Editing an antibody Fv against a Bacteroidota YegP family protein

The starting design was an antibody Fv with these VH and VL sequences: VH: QVQLQQSGGGLVQPGGSMKIFCAASGFDFSKKGMDWVRQSPEKGLEWVAEIEPGSPNPETYYAESVKGRFTITRDDSKSRMSLQMNSLRAEDTGIYYCSGLFGSIYYWGQGTTVTVSS VL: DIQLTQTPLSLPVSLGDQASISCRSSQSLIEGITTNLLHWYLQKPGQSPKLLIYKASKRASGVPDRFSGSGSGTDFTLKISSVEAEDLGVYFCSQTLKYMTFGGGTKLEIK

Its target was a YegP family protein from Bacteroidota, possibly a single domain of it: MVFELKQSDKNDEFYFTLKDADGKALIFSEGYKQKASALNGIESVKNNTAAARFELKTSESGSFFFNIIATNGQVVGRSSMFETEAGRESALEALKASVADAITAEI

A model of the two together, with the target as the first chain:
């Protein structure tokens, strides 16, 4: 797994995306005004995943996803959409197994 | 103190050519994308073209209505964007604005009128 | 690509009325999780568009508190709590997620 960190050319904010081993996006971030804040957000994703702070959700269209939440209730990461609850559960387990060792690549 | 100062424009006959300019100050122009937007009574506000940062071959993008006739360029040493407009048509008549992103906000120039009429 | 539909096209008001303008996008305007790249402008006759609200809900510098923006994803609203004479003109929504596109405008005018 790899976190990709970039500065948006649409609003000047920093975003990270966690990619799985196949290069598919798994976790999306909010925008951060400063790069250092985005790096802290990456650590928050790792810490709150280790603490099992997840919010399991279903979209209006019936797709399944999850949020990673901080202790103050803020969403620090949101998963991709899954067609099944089983797909979401498999992605959640893969995240829990591997995110701690994910490196950060700046793009 | 971001400012976009436009120049050029005026009256031109159908089939003619014209070049308009946008000079930027108050930010690092060389690191920012820039856009042209035009306004007419018939179509309202209409995006025309975009140029990204990157020397010497910045990426450029055009609305379908102007592709092949208009060329957007930038000169980072002068902090200036230009739009070369060829094969002008009556429907190209309007007020042309430049726009650029700084600090999450798009800033706009004052507008330059282009009139294509015989 | 991204279409913005504003309603109403014309909004006649009396001074002091509340006004509400809607903008609907053909696609979600969110970058990341929460950043809505939807903006509101006021254009007065003979002037360039002036930014009022950026990122759906943030007031630009110098914009009075009577202006507020709300909405997320595809549905957005600009509200004016008490219309003043200086608020008259044409309001545009704009998106910057994929190039730039604009709503057709809403003319705020006196009844």
């Amino acid at each position: 797994m790899v976190f990709e960190l970039k500065q948006s050319d649409k609003n000047d904010e920093f975003y990270f995306t966690l990619k799985d081993a196949d290069g598919k996006a798994l976790i999306f971030s909010e925008g951060y005004k400063q790069k250092a804040s985005a790096l802290n957000g990456i650590e928050s994703v790792k810490n709150n995943t280790a603490a099992a702070r997840f919010e399991l959700k279903t979209s209006e269209s019936g797709s399944f996803f999850f949020n990673i939440i901080a202790t103050n209730g803020q969403v620090v990461g949101r998963s991709s959409m899954f067609e099944t609850e089983a797909g979401r559960e498999s992605a959640l387990e893969a995240l829990k197994a591997s995110v701690a060792d994910a490196i950060t690549a700046e793009i | 103190q971001v400012q976009l100062q436009q120049s050029g424009g005026g009256l031109v006959q159908p089939g003619g050519s014209m070049k308009i300019f946008c000079a930027a100050s108050g930010f690092d122009f060389s690191k920012k994308g820039m856009d042209w937007v035009r306004q007419s009574p018939e179509k309202g506000l209409e995006w025309v073209a975009e140029i990204e940062p990157g020397s010497p071959n910045p990426e450029t993008y055009y609305a379908e209505s102007v592709k092949g006739r208009f060329t957007i360029t930038r000169d980072d040493s002068k902090s200036r964007m230009s739009l070369q407009m060829n094969s002008l048509r009556a429907e190209d008549t309007g007020i042309y604005y430049c726009s650029g992103l700084f600090g999450s906000i798009y800033y706009w120039g004052q507008g330059t009128t282009v009139t294509v009429s015989s | 690509d991204i279409q913005l539909t504003q309603t109403p096209l014309s909004l006649p008001v009396s001074l002091g009325d509340q006004a509400s303008i809607s903008c609907r996008s053909s696609q979600s305007l969110i970058e990341g999780i929460t950043t809505n790249l939807l903006h509101w402008y006021l254009q007065k006759p003979g002037q360039s568009p002036k930014l009022l609200i950026y990122k759906a809900s943030k007031r630009a510098s110098g914009v009075p508190d009577r202006f507020s923006g709300s909405g997320s994803g595809t549905d957005f609203t600009l509200k004016i709590s008490s219309v003043e004479a200086e608020d008259l003109g044409v309001y545009f929504c704009s998106q910057t997620l994929k190039y730039m596109t604009f709503g057709g405008g809403t003319k705020l005018e006196i009844k």

Nothing was measured in a lab; every structure and effect here was a computational prediction. Numbering runs sequentially along each chain rather than by an antibody scheme. Binder residues carry VH or VL, and unprefixed residues belong to the target.

The Fv sat over the target's D9–N11 loop and the strands flanking it. VH L101 packed on K10, N11 and D12, while VL L37 lay against K10 and N11, and VL L97 against K10. VH K32 formed a salt bridge with D12, and VL K55 one with E13. The VH G103 backbone hydrogen-bonded to D12, and VH S104 to the backbone of N11. VH E52 lay near the like-charged D9. In CDR-L1, VL E31 hydrogen-bonded to S8 and N11, and VL T35 to Y15. VL I33 reached a second patch, made of F28, S29, E30, G77 and R78.

1. The first design combined VH G33L and VH F102S. The glycine, in CDR-H1, had no steady target contact, and the phenylalanine, in CDR-H3, only grazed D12. Under this variant, interaction with the target was predicted to be favoured, and it became the working design. VH L33 brushed D9 and K10, VH S102 still grazed D12, and VH E50 gained a salt bridge with K10. The leucine may have filled space beside the target loop, but the gain could not be assigned to either edit alone.

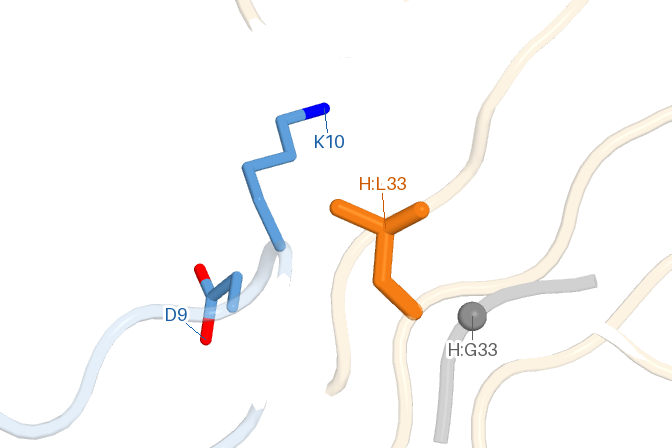
VH G33L beside target D9 and K10, with the old side chain in gray, the new one in orange and target residues in blue. In every panel, a dashed line is a polar contact in that particular model; only those that persist from model to model count as bonds in the text.

2. VL G32N added a side chain to a CDR-L1 glycine that lightly touched Y15 and S29. Due to this edit, the modelled interaction was severely undermined, and the working design stayed as it was. The Fv could no longer be placed on the target with confidence. Glycine fits tight spaces and allows backbone angles that other residues resist, and the loop may have needed either property.

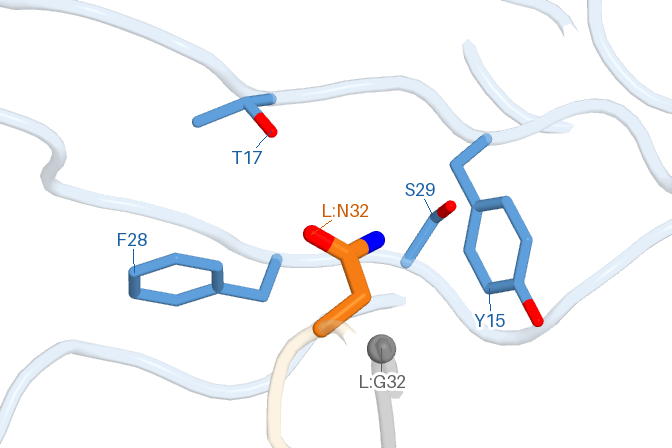
VL G32N with target Y15, T17, F28 and S29.

3. VL E31V replaced the glutamate that hydrogen-bonded to S8 and N11 and packed on Y15. Predicted affinity after the edit stood far below that of the working design, and the edit was dropped. No reliable binding arrangement emerged. Valine is shorter and its side chain cannot accept hydrogen bonds, so losing both polar links was the likely cause.

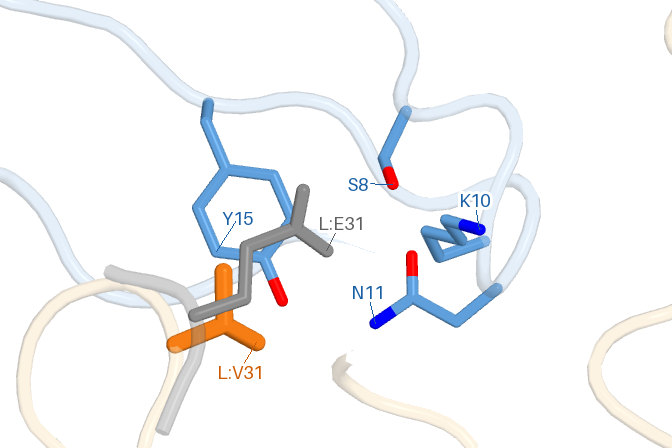
VL E31V with target S8, K10, N11 and Y15.

4. VH L101A and VH Y106N were made together in CDR-H3. The leucine packed on K10, N11 and D12, whereas the tyrosine only skimmed D9 and K10. What the pair produced was much weaker predicted binding, and neither edit was kept. The position of the Fv became uncertain. Alanine would remove most of the leucine's packing surface, though losing the aromatic ring could also have unsettled CDR-H3.

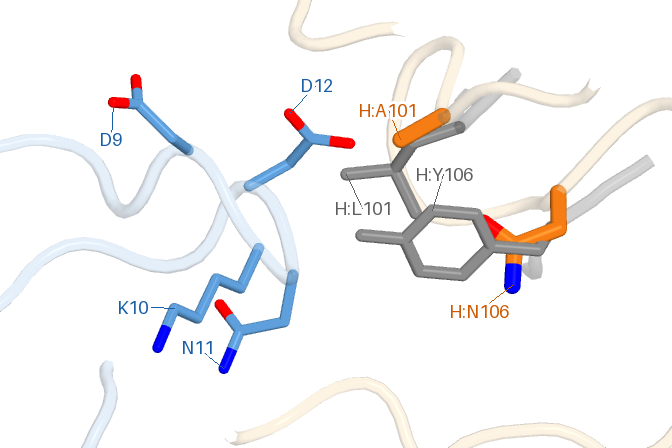
VH L101A and VH Y106N with target D9, K10, N11 and D12.

5. VL I33M changed the residue that packed on F28, S29, E30, G77 and R78 and shared a backbone hydrogen bond with S29. On a quick pass, the edit seemed to help predicted binding, and it joined the working design. Methionine kept the backbone bond and packed on S29, E30, G77, R78 and now V75, though F28 dropped out in this model. VH L33 also settled against D9. The longer, unbranched side chain probably followed the target surface better than isoleucine had.

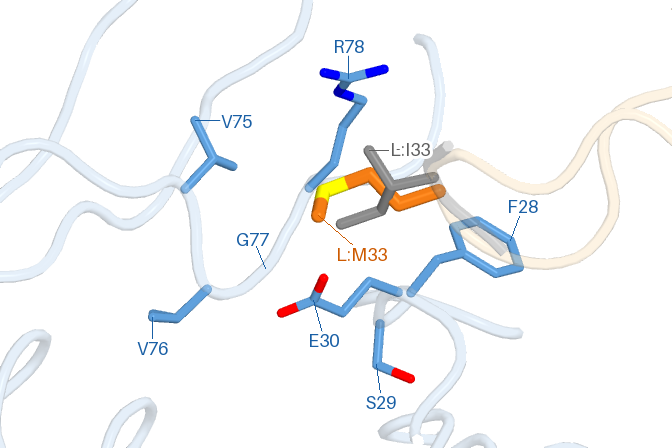
VL I33M with target F28, S29, E30, V75, G77 and R78.

6. VH K32L removed the CDR-H1 lysine that formed a salt bridge with D12. Under this variant, interaction was predicted to be strongly disfavoured, so the lysine was retained. The leucine found no lasting target contact. VH L33 also lost its packing on D9, and VH L101 its packing on N11 and D12. The charge pair had apparently helped hold this whole side of the Fv against the target loop.

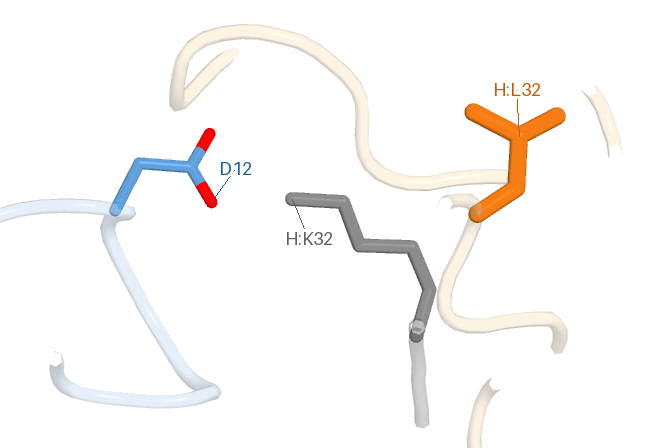
VH K32L with target D12.

7. This design paired VH L33I with VL T35V. The leucine packed on D9, and the threonine both hydrogen-bonded to Y15 and packed against it. Due to the two edits, the computed interaction was badly undermined, and both were discarded. The model gave no dependable placement. Valine has nearly the shape of threonine but lacks its hydroxyl, which made the Y15 bond a plausible casualty. Isoleucine's branch close to the backbone could also have fitted poorly at VH 33.

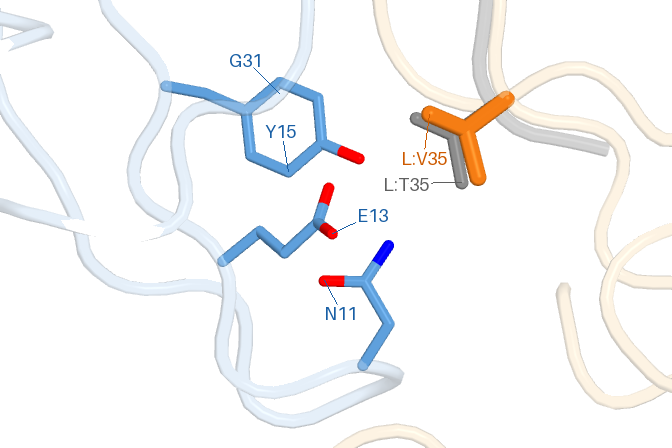
VL T35V with target N11, E13, Y15 and G31.

8. VL T35L was a single edit of the same threonine, the hydrogen-bonding and packing partner of Y15. Expected affinity stood far below that of the working design, which went unchanged. Again the complex was poorly defined. Both replacements tried here lacked a hydroxyl, consistent with a need for the bond to Y15, although leucine's extra bulk may have added to the loss.

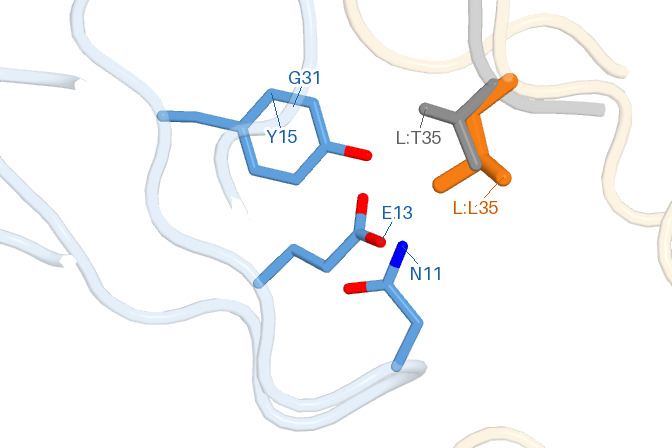
VL T35L with target N11, E13, Y15 and G31.

9. VL M33W put tryptophan in place of the methionine that packed on S29, E30, V75, G77 and R78 and made the backbone bond to S29. What it produced was far weaker modelled binding, and methionine stayed. No trustworthy pose was found. Since the patch had accepted both isoleucine and methionine, the broad, rigid ring was probably too large to fit while the two backbones stayed paired.

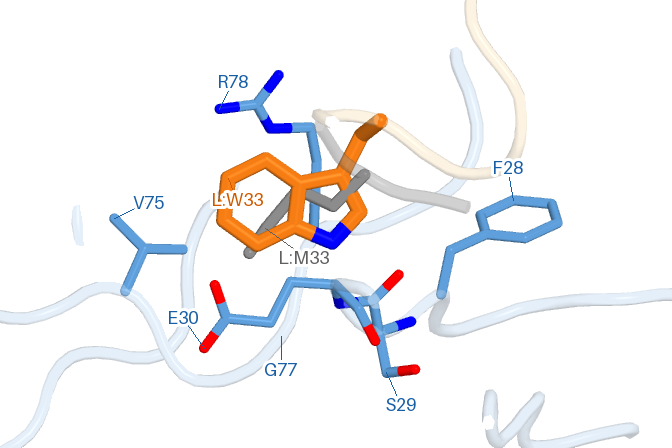
VL M33W with target F28, S29, E30, V75, G77 and R78.

10. VL T34D placed a negative charge at a CDR-L1 position where threonine only brushed E30. On a quick pass, it seemed to help predicted binding greatly, and it was carried into the working design. The aspartate lightly touched E30 and R78. Attraction to the positive R78 may have contributed, but no salt bridge was seen, and E30 carried a like charge. These faint contacts did not explain the size of the gain.

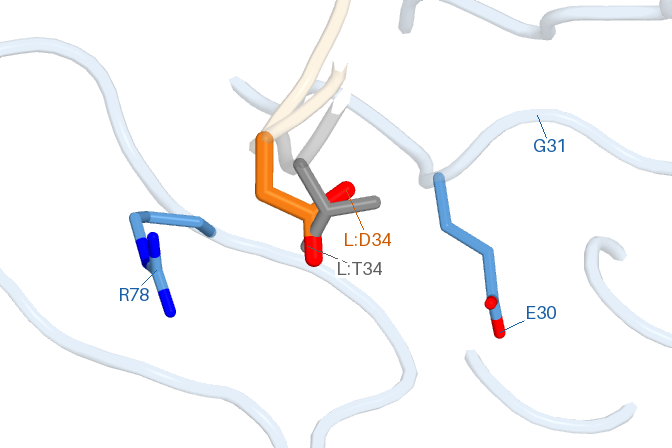
VL T34D with target E30, G31 and R78.

11. VH L101V was combined with VL T96F. The leucine packed on K10, N11 and D12, and the threonine, in CDR-L3, grazed K10. Under this variant, interaction was predicted to be disfavoured, and the pair was set aside. Valine packed only on N11, while phenylalanine still just grazed K10. The shorter reach at VH 101 was a plausible cause, but this design could not separate the two edits.

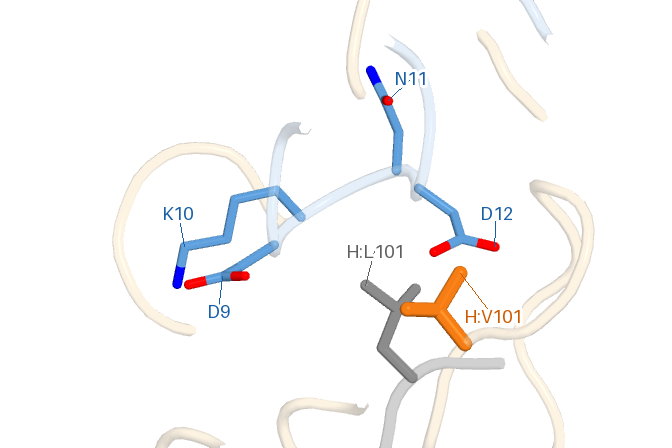
VH L101V with target D9, K10, N11 and D12.

12. VH L101Y was made together with VL E31V. The leucine covered K10, N11 and D12, and the glutamate bonded to S8 and N11 and rested on Y15. Due to these edits, the predicted interaction was heavily undermined, and neither was adopted. The Fv had no well-defined position. VL E31V alone had done similar damage in design 3, so this result said little about tyrosine at VH 101.

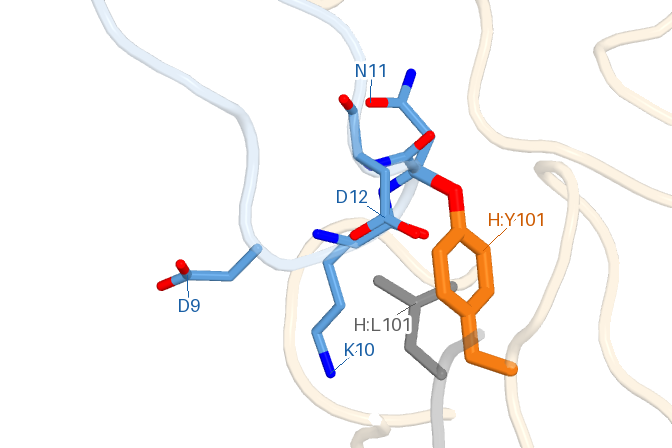
VH L101Y with target D9, K10, N11 and D12.

13. VL G32L returned to the CDR-L1 glycine, which now made light contact with Y15, F28 and S29. Computed affinity after the edit stood far below that of the working design, so glycine remained. The model could not settle on a placement. A polar and a nonpolar side chain had now fared alike, pointing to limited room or backbone geometry rather than polarity.

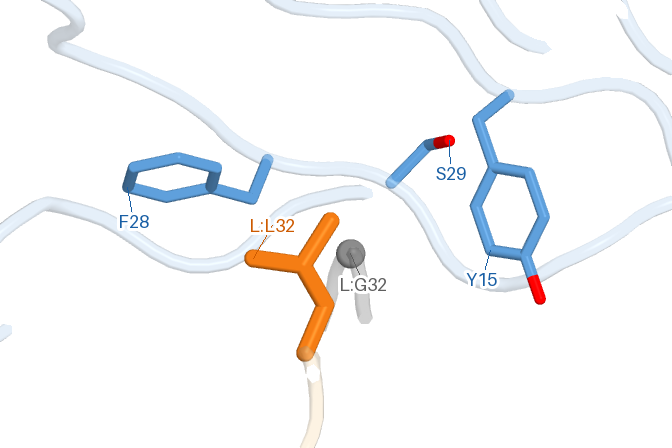
VL G32L with target Y15, F28 and S29.

14. VL T96F was tried alone, replacing the threonine that grazed K10. What it produced was much weaker predicted binding, and it was not kept. Phenylalanine touched K10 just as lightly, so the contacts offered no explanation. The ring may have crowded neighbouring binder residues. The loss was milder alongside VH L101V in design 11, suggesting that the two effects did not simply add.

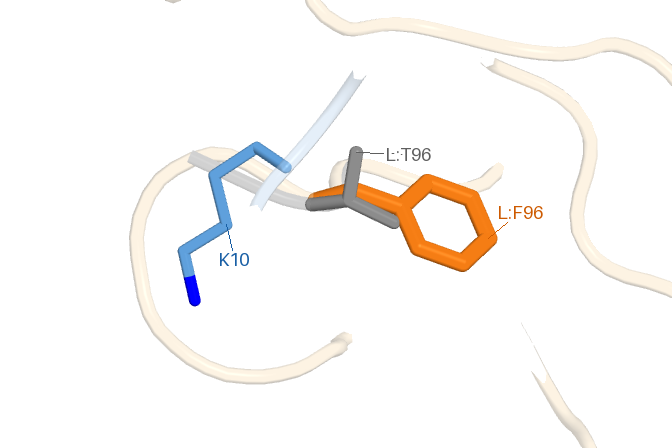
VL T96F with target K10.

15. VH L101V was tried alone, shortening the leucine that packed on K10, N11 and D12. On a quick pass, it seemed to hurt predicted binding, and leucine was retained. Valine packed only on K10, and both VL L37 and VL K55 lost their packing on N11. As in design 11, valine appeared too short to span the loop, and the looser fit seemed to spread to VL.

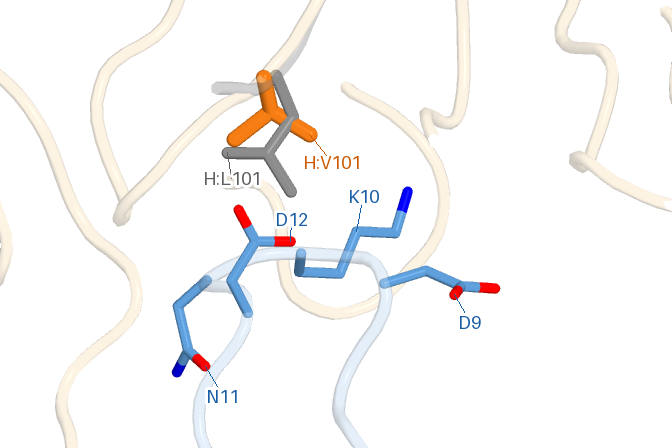
VH L101V with target D9, K10, N11 and D12.

The best design overall was design 10, carrying VH G33L, VH F102S, VL I33M and VL T34D. It was predicted to bind far better than the start, with a confidently modelled interface. Its sequences were: VH: QVQLQQSGGGLVQPGGSMKIFCAASGFDFSKKLMDWVRQSPEKGLEWVAEIEPGSPNPETYYAESVKGRFTITRDDSKSRMSLQMNSLRAEDTGIYYCSGLSGSIYYWGQGTTVTVSS VL: DIQLTQTPLSLPVSLGDQASISCRSSQSLIEGMDTNLLHWYLQKPGQSPKLLIYKASKRASGVPDRFSGSGSGTDFTLKISSVEAEDLGVYFCSQTLKYMTFGGGTKLEIK

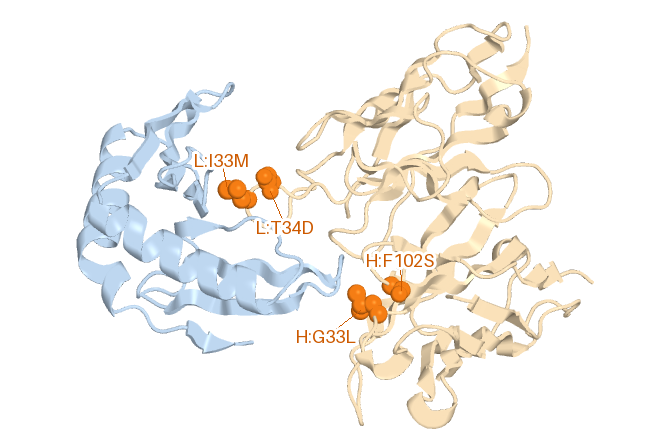
The final complex, with the target in pale blue, the binder in pale orange and side chains that differ from the start as orange spheres.

Against this target, the predictions favoured a binder that held two patches. Around the D9–N11 loop, they favoured a positive side chain at VH 32 for D12, and leucine over valine at VH 101 to span K10 to D12. Leucine at VH 33 packed on D9 and K10, though its benefit was never separated from that of serine at VH 102. They also favoured glutamate at VL 31 for S8 and N11, and a small hydroxyl-bearing residue at VL 35 for Y15. The VL K55 salt bridge to E13 and the hydrogen bonds from VH G103 and VH S104 persisted but were not tested.

At the patch around S29 and R78, the predictions favoured a flexible hydrophobic side chain at VL 33, with its backbone paired to S29, flanked by glycine at VL 32 and aspartate at VL 34. They disfavoured swapping the polar anchors for hydrophobic residues, shortening VH 101, adding a side chain at VL 32, and placing a large aromatic ring at VL 33 or VL 96.